# Side-chain swaps in a minibinder against a DUF1643 domain-containing protein

The target is a DUF1643 domain-containing protein from the Acinetobacter calcoaceticus/baumannii complex.

Target sequence: MSAIFSDCQKHRFRLERQLEGNKVVVAVFGVNPSTADSVNNDSTVKKWIVFANKLEARKLIVGNMFSYISPYVKDLATCGEVTNIENEKHLEDIIRDADVLIACWGARSKVRAALRPYFDQLMVKLKNSNKPVYCFGYTKYGDPRHVGRIPYSTLLQLIQK

Starting binder sequence: YPGESPEERERRLRAIAERLAAALPAAGIDDLNEARAIASAYMQERLGLTPEDVLITLQFFTAAHFRGMVDARERRERQQ

Folding the sequences together gives this model.
Amino acid sequence: MSAIFSDCQKHRFRLERQLEGNKVVVAVFGVNPSTADSVNNDSTVKKWIVFANKLEARKLIVGNMFSYISPYVKDLATCGEVTNIENEKHLEDIIRDADVLIACWGARSKVRAALRPYFDQLMVKLKNSNKPVYCFGYTKYGDPRHVGRIPYSTLLQLIQK
Amino acid sequence: YPGESPEERERRLRAIAERLAAALPAAGIDDLNEARAIASAYMQERLGLTPEDVLITLQFFTAAHFRGMVDARERRERQQ
């Protein structure tokens, strides 16, 4: 188990969990990190672990559109720095390290309008990799669903290019 | 199946999933959405699985599909 933070501890760039499956490394991409760290899981990470275990993955890697740590997405409206260039490097590393990419950041309506272009930018980054991108379905307005409210029986689907 | 334990049911559904996940790439079908649609139809129409059992089997199918994808990548890398 590990996590990579900024020096100031206000940003989390990467979180890893070793799992008991074999071969497959699964990466998930959320909107922003919450309270999970190198040894503690928050509720979202716990749900991602359940899904990754159903996929029989050997490892889960967690990345986020924004690196600023908060349990509340609304805090992105008032924080000084929602993300930084170091997060972009970590996202590229996560994409390289994973076999399966899962987009699960939720509706852009939860962030202010100025941040909404990042939703399209991250999707383009994932689609421009040479790896398939999956989700658990789409919100009403076409964003990949957040894991927080979906049943564990929900099937992944391939995101079309 | 009458008298089937939860563990026996899981083994049966997993075996179905693994067989289908192996067969579809051999037929040139490697897109998860397309493969799942074909597998689901087969499970319902040919095997007569209940909707609940189809959903469970599709969970195992997805895992086997990803494992097959990694296996295929590893074979290509060994041939380079």

All structures and binding outcomes described here are computed predictions, and none has been measured.

## Trial 1. Y1H

The binder swap Y1H improves predicted binding over the starting design. Neither tyrosine nor histidine at this N-terminal loop position holds a steady contact with the target, so the interface offers no explanation. The variant becomes the baseline.

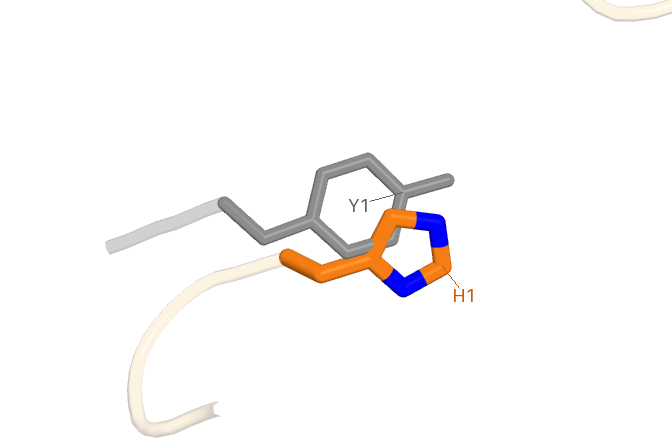
Y1H is shown with no target residue near enough to draw; close-ups color the old side chain gray, the new one orange and target residues blue. Only one of the repeated predictions is pictured each time, with dashes for its possible hydrogen bonds; only those that persist from model to model count as bonds in the text.

## Trial 2. P25L

With P25L, predicted binding improves. This helix 1 position makes no lasting target contact before or after, and binder Asn33 loses its packing against target Gln157. Leucine suits a helix better than proline, so the benefit may lie in the binder's own fold. The swap joins the baseline.

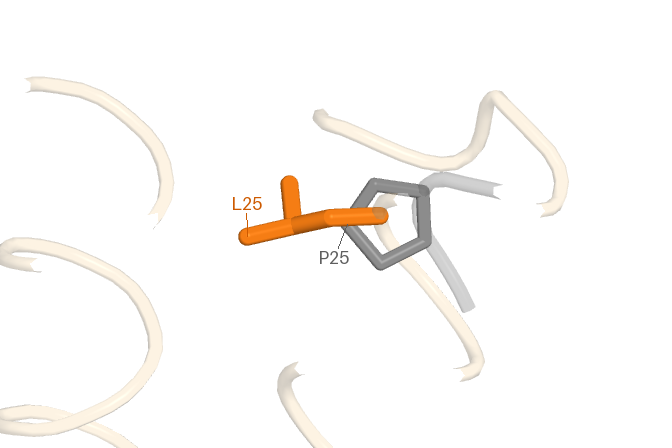
P25L is shown with no target residue in range.

## Trial 3. Q59H

Q59H greatly reduces predicted binding. Binder Gln59, in helix 3, hydrogen-bonds to the backbone of target Ser153 and rests against target Leu155, whereas the histidine variant cannot be placed reliably. A rigid ring may fit this spot less well than a flexible amide. Gln59 stays.

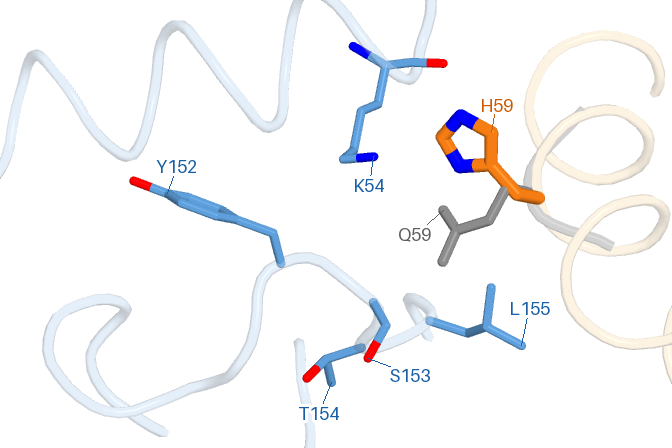
Q59H is overlaid on the baseline pose near target Lys54, Ser153 and Leu155.

## Trial 4. A63G/R67K/D71E

Predicted binding falls sharply with A63G/R67K/D71E, and the binder's position becomes uncertain. In the baseline's helix 3, Ala63 packs against target Leu55 and Glu56, Arg67 touches target Val24 and forms a salt bridge with Glu56, and Asp71 pairs with target Lys23. Both charges are preserved, so altered side-chain geometry or a helix loosened by glycine could be responsible. The swaps cannot be judged separately, and none is kept.

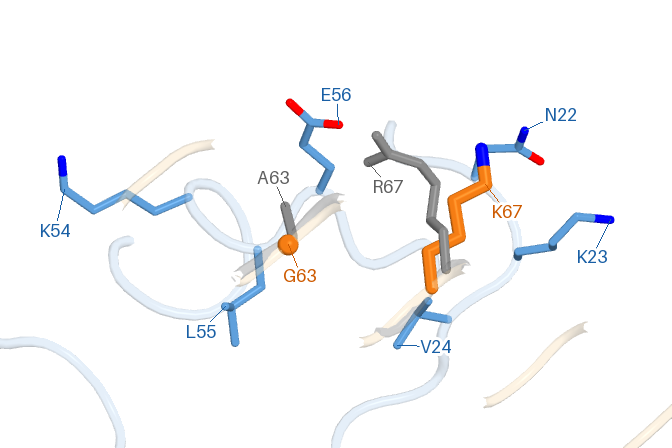
A63G and R67K are overlaid on the baseline pose beside target Val24, Leu55 and Glu56.

## Trial 5. I56F

I56F causes a large reduction in predicted binding. Binder Ile56, in helix 3, has no steady target contact, and the variant yields no dependable complex. The contacts leave this unexplained, although a bulky ring might disturb the binder's own packing. Ile56 is retained.

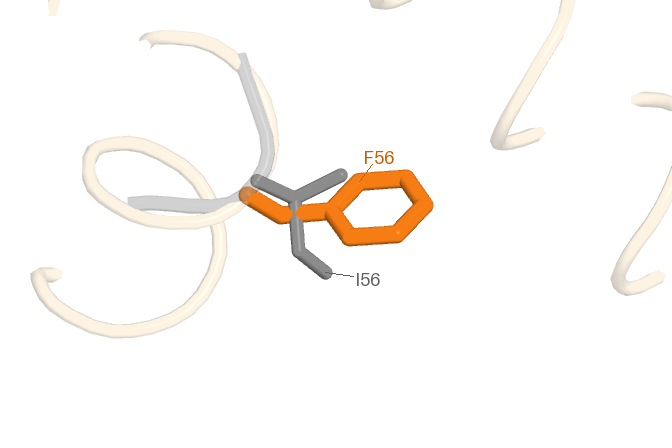
I56F is overlaid on the baseline pose, with no target residue close enough to show.

## Trial 6. R36M/A63P/R67K

Under R36M/A63P/R67K, predicted binding is much reduced, and no reliable placement emerges. Binder Arg36, in helix 2, packs on target Leu155 and hydrogen-bonds to the backbone of target Leu156, a bond that a methionine side chain cannot donate. Proline at 63 may kink helix 3 against target Leu55, while lysine at 67 changes the partner of target Glu56. Any of these could contribute, and all are discarded.

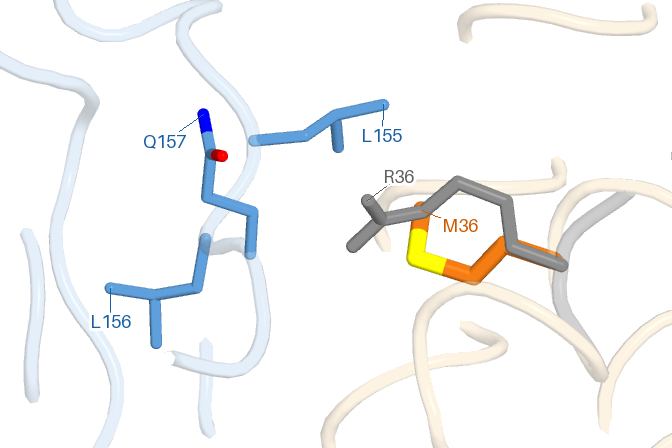
R36M is overlaid on the baseline pose next to target Leu155, Leu156 and Gln157.

## Trial 7. R36L

R36L strongly reduces predicted binding. The binder adopts a different pose, in which Leu36 lies against target Pro132 and Leu158, and the arginine's hydrogen bond to the target Leu156 backbone is gone. As leucine and methionine both lack a side-chain donor, that bond plausibly helps anchor helix 2. The baseline stands.

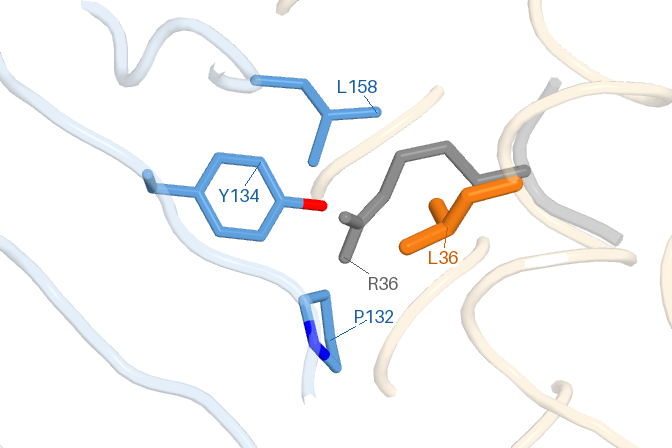
R36L is shown with the earlier binder overlaid on the new pose, near target Pro132, Tyr134 and Leu158.

## Trial 8. A63R

Predicted binding drops steeply with A63R. The small methyl group of binder Ala63 sits against target Leu55 and Glu56, and with arginine there the complex is no longer well defined. Although arginine could in principle pair with Glu56, there is probably too little room for it. Alanine remains.

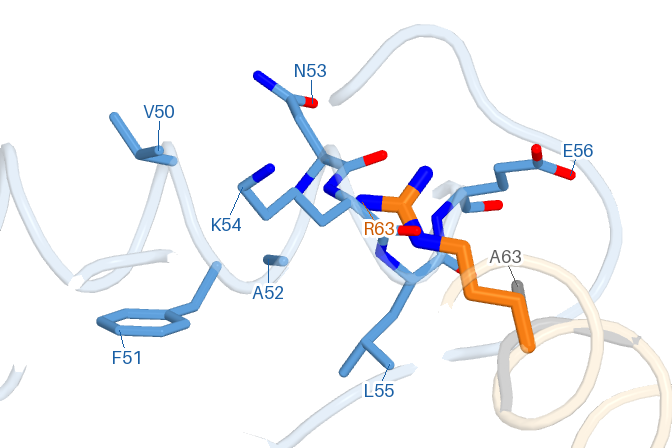
A63R is overlaid on the baseline pose against target Lys54, Leu55 and Glu56.

## Trial 9. E52D

E52D leaves predicted binding essentially unchanged. Neither acid at this helix 3 position steadily touches the target, which fits the neutral result. Binder Leu55 picks up packing against target Leu155 without evident benefit, and the swap is not adopted.

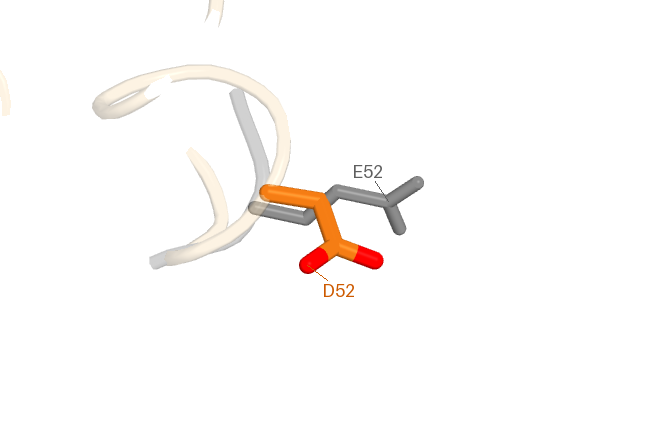
E52D is shown with no target residue nearby.

## Trial 10. D31R/L58G/R67M

D31R/L58G/R67M reduces predicted binding by a wide margin and leaves the binder without a trustworthy pose. The swaps reverse the charge of binder Asp31, a loop residue touching target Leu158, strip away the helix 3 leucine that packs on target Leu155, and remove the positive partner of target Glu56. Lost packing and lost charge pairing are both plausible causes. None of the three is carried forward.

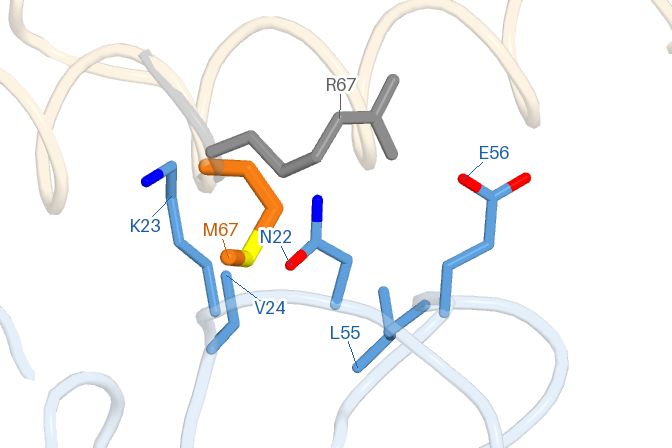
R67M is overlaid on the baseline pose near target Lys23, Val24 and Glu56.

## Trial 11. E74R

With E74R, predicted binding is greatly reduced. Binder Glu74, late in helix 3, forms a salt bridge with target Lys23, while the arginine variant has no convincing placement. Losing that pair may matter in this baseline, though one swap cannot show that the position requires an acid. The swap is rejected.

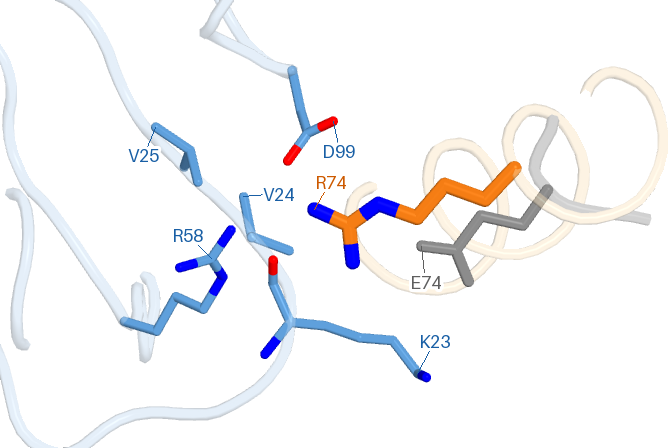
E74R is overlaid on the baseline pose among target Lys23, Arg58 and Asp99.

## Trial 12. R36Q/F66I/E74K

R36Q/F66I/E74K improves predicted binding. Binder Gln36 gives up packing on target Leu155 but keeps the hydrogen bond to the Leu156 backbone, consistent with a need for a donor here. In helix 3, Ile66 covers the same hydrophobic patch as phenylalanine, formed by target Leu55, Val100, Tyr134 and Leu156, but no longer reaches Val24. Binder Lys74 trades the salt bridge with target Lys23 for one with target Asp99, despite lying near the like-charged target Arg58. A positive charge is thus tolerated at 74 in this setting.

Elsewhere, binder Asp31 gains a hydrogen bond to target Gln160, and binder Leu32 and Arg67 gain packing on target Gln157 and Lys23, respectively. Binder Arg14, Gln59 and Thr62 lose, in that order, the salt bridge to target Glu56, the backbone bond to target Ser153 and the packing on target Leu55. No single swap can be credited, and all three enter the baseline.

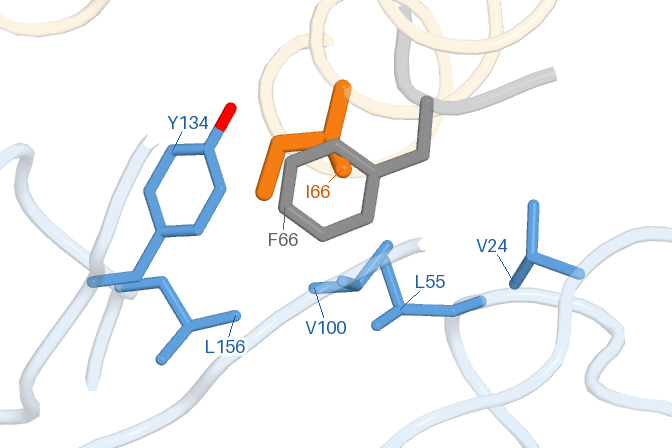
F66I is shown with target Val24, Leu55, Val100, Tyr134 and Leu156.

## Trial 13. D31S/T62V/K74R

Predicted binding is reduced by D31S/T62V/K74R. Binder Ser31 only grazes target Leu158 and lacks the aspartate's hydrogen bond to target Gln160. In helix 3, Val62 packs on target Leu155, which threonine merely brushed, and Arg74 keeps the lysine's charged neighbors while adding a bond to the target Lys23 backbone.

Binder Arg14 regains its salt bridge with target Glu56, but binder Gln36 and Arg67 lose their bonds to the backbones of target Leu156 and Lys54. The lost hydrogen bonds may outweigh the gains, though the responsible swap is unknown. The baseline is kept.

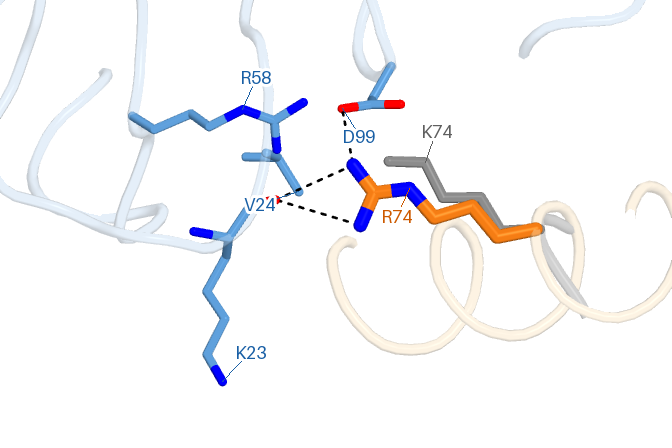
K74R is shown beside target Lys23, Arg58 and Asp99.

## Trial 14. I66M

I66M reduces predicted binding. Methionine touches the same target residues as isoleucine: Leu55, Val100, Tyr134 and Leu156. Binder Arg67 stops packing on target Glu56, while binder Arg14 gains a salt bridge to it. These contacts do not clearly explain the result, but the stiffer, branched isoleucine may fit the patch more snugly. Ile66 stays.

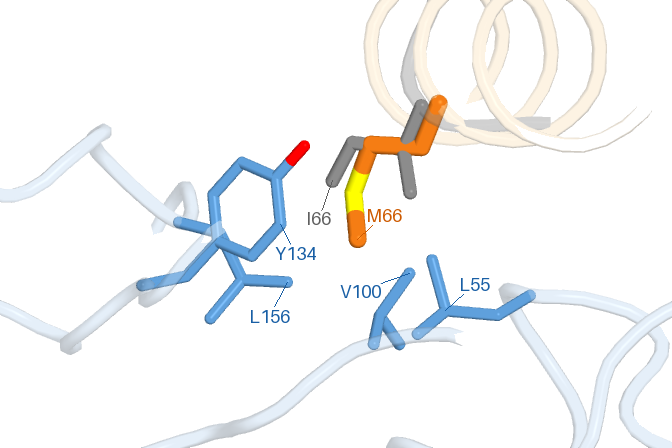
I66M is shown against target Leu55, Val100, Tyr134 and Leu156.

## Trial 15. I66K/R67L/R73A

A large reduction in predicted binding follows I66K/R67L/R73A, and the complex cannot be modelled with confidence. Lysine brings a charge to the position facing the target's hydrophobic patch. Leucine and alanine cannot replace helix 3 residues Arg67 and Arg73, which form salt bridges with target Glu56 and Asp99 and hydrogen bonds to the target backbone at Lys54 and Asp99. Each change could be costly, and none is adopted.

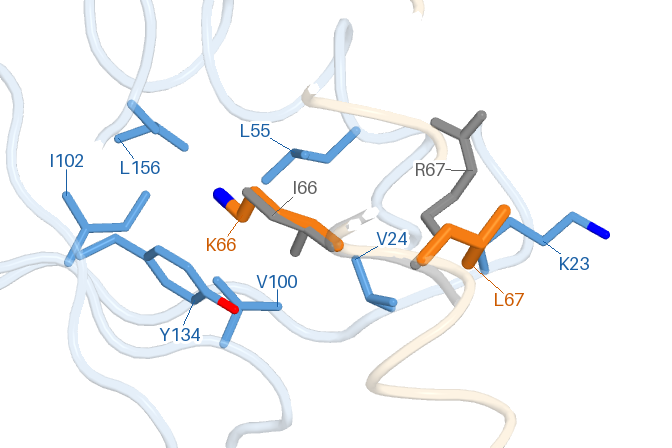
I66K and R67L are overlaid on the baseline pose near target Lys23, Leu55, Val100 and Tyr134.

## The resulting design

The best design comes from trial 12 and carries Y1H/P25L/R36Q/F66I/E74K. Its interface is modelled with confidence, and its predicted binding is greatly improved over the start.

Final binder sequence: HPGESPEERERRLRAIAERLAAALLAAGIDDLNEAQAIASAYMQERLGLTPEDVLITLQFFTAAHIRGMVDARKRRERQQ

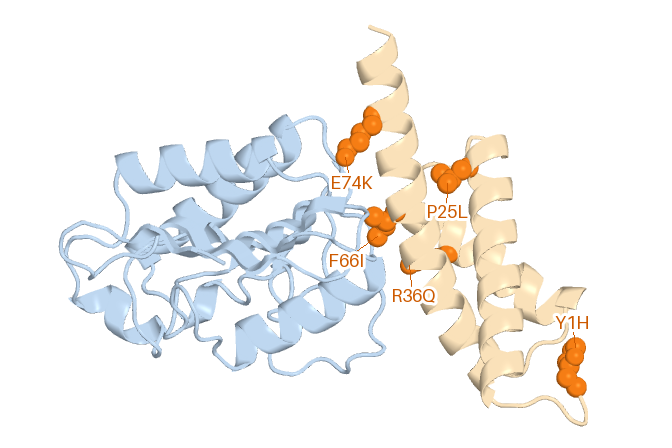
The final complex shows the target in pale blue, the binder in pale orange and side chains that differ from the start as orange spheres.

## What the predictions favor

The predictions favor a hydrophobic center flanked by polar anchors. Binder position 66 needs a nonpolar side chain against target Leu55, Val100, Tyr134 and Leu156, with isoleucine preferred to methionine. Small Ala63 sits against target Leu55, while binder Leu32, Leu58 and Val70 cover target Tyr134, Leu155 and Val24, respectively.

Along the target's C-terminal loop, the favored binder residues are polar: a hydrogen-bond donor at 36 for the Leu156 backbone, Asn33 for the Leu158 backbone and Asp31 for Gln160. Binder Gln59 packs on the same loop and hydrogen-bonds to target Lys54. Binder Arg67 pairs with target Glu56, and binder Arg73 and Lys74 with target Asp99, although the preferred charge at 74 appears to depend on the other swaps present.

The single swaps argue against leucine at binder position 36, phenylalanine at 56, histidine at 59 and arginine at 63. The combined swaps suggest, less firmly, avoiding glycine or proline in helix 3, a charge at 66, and replacement of Arg67 or Arg73.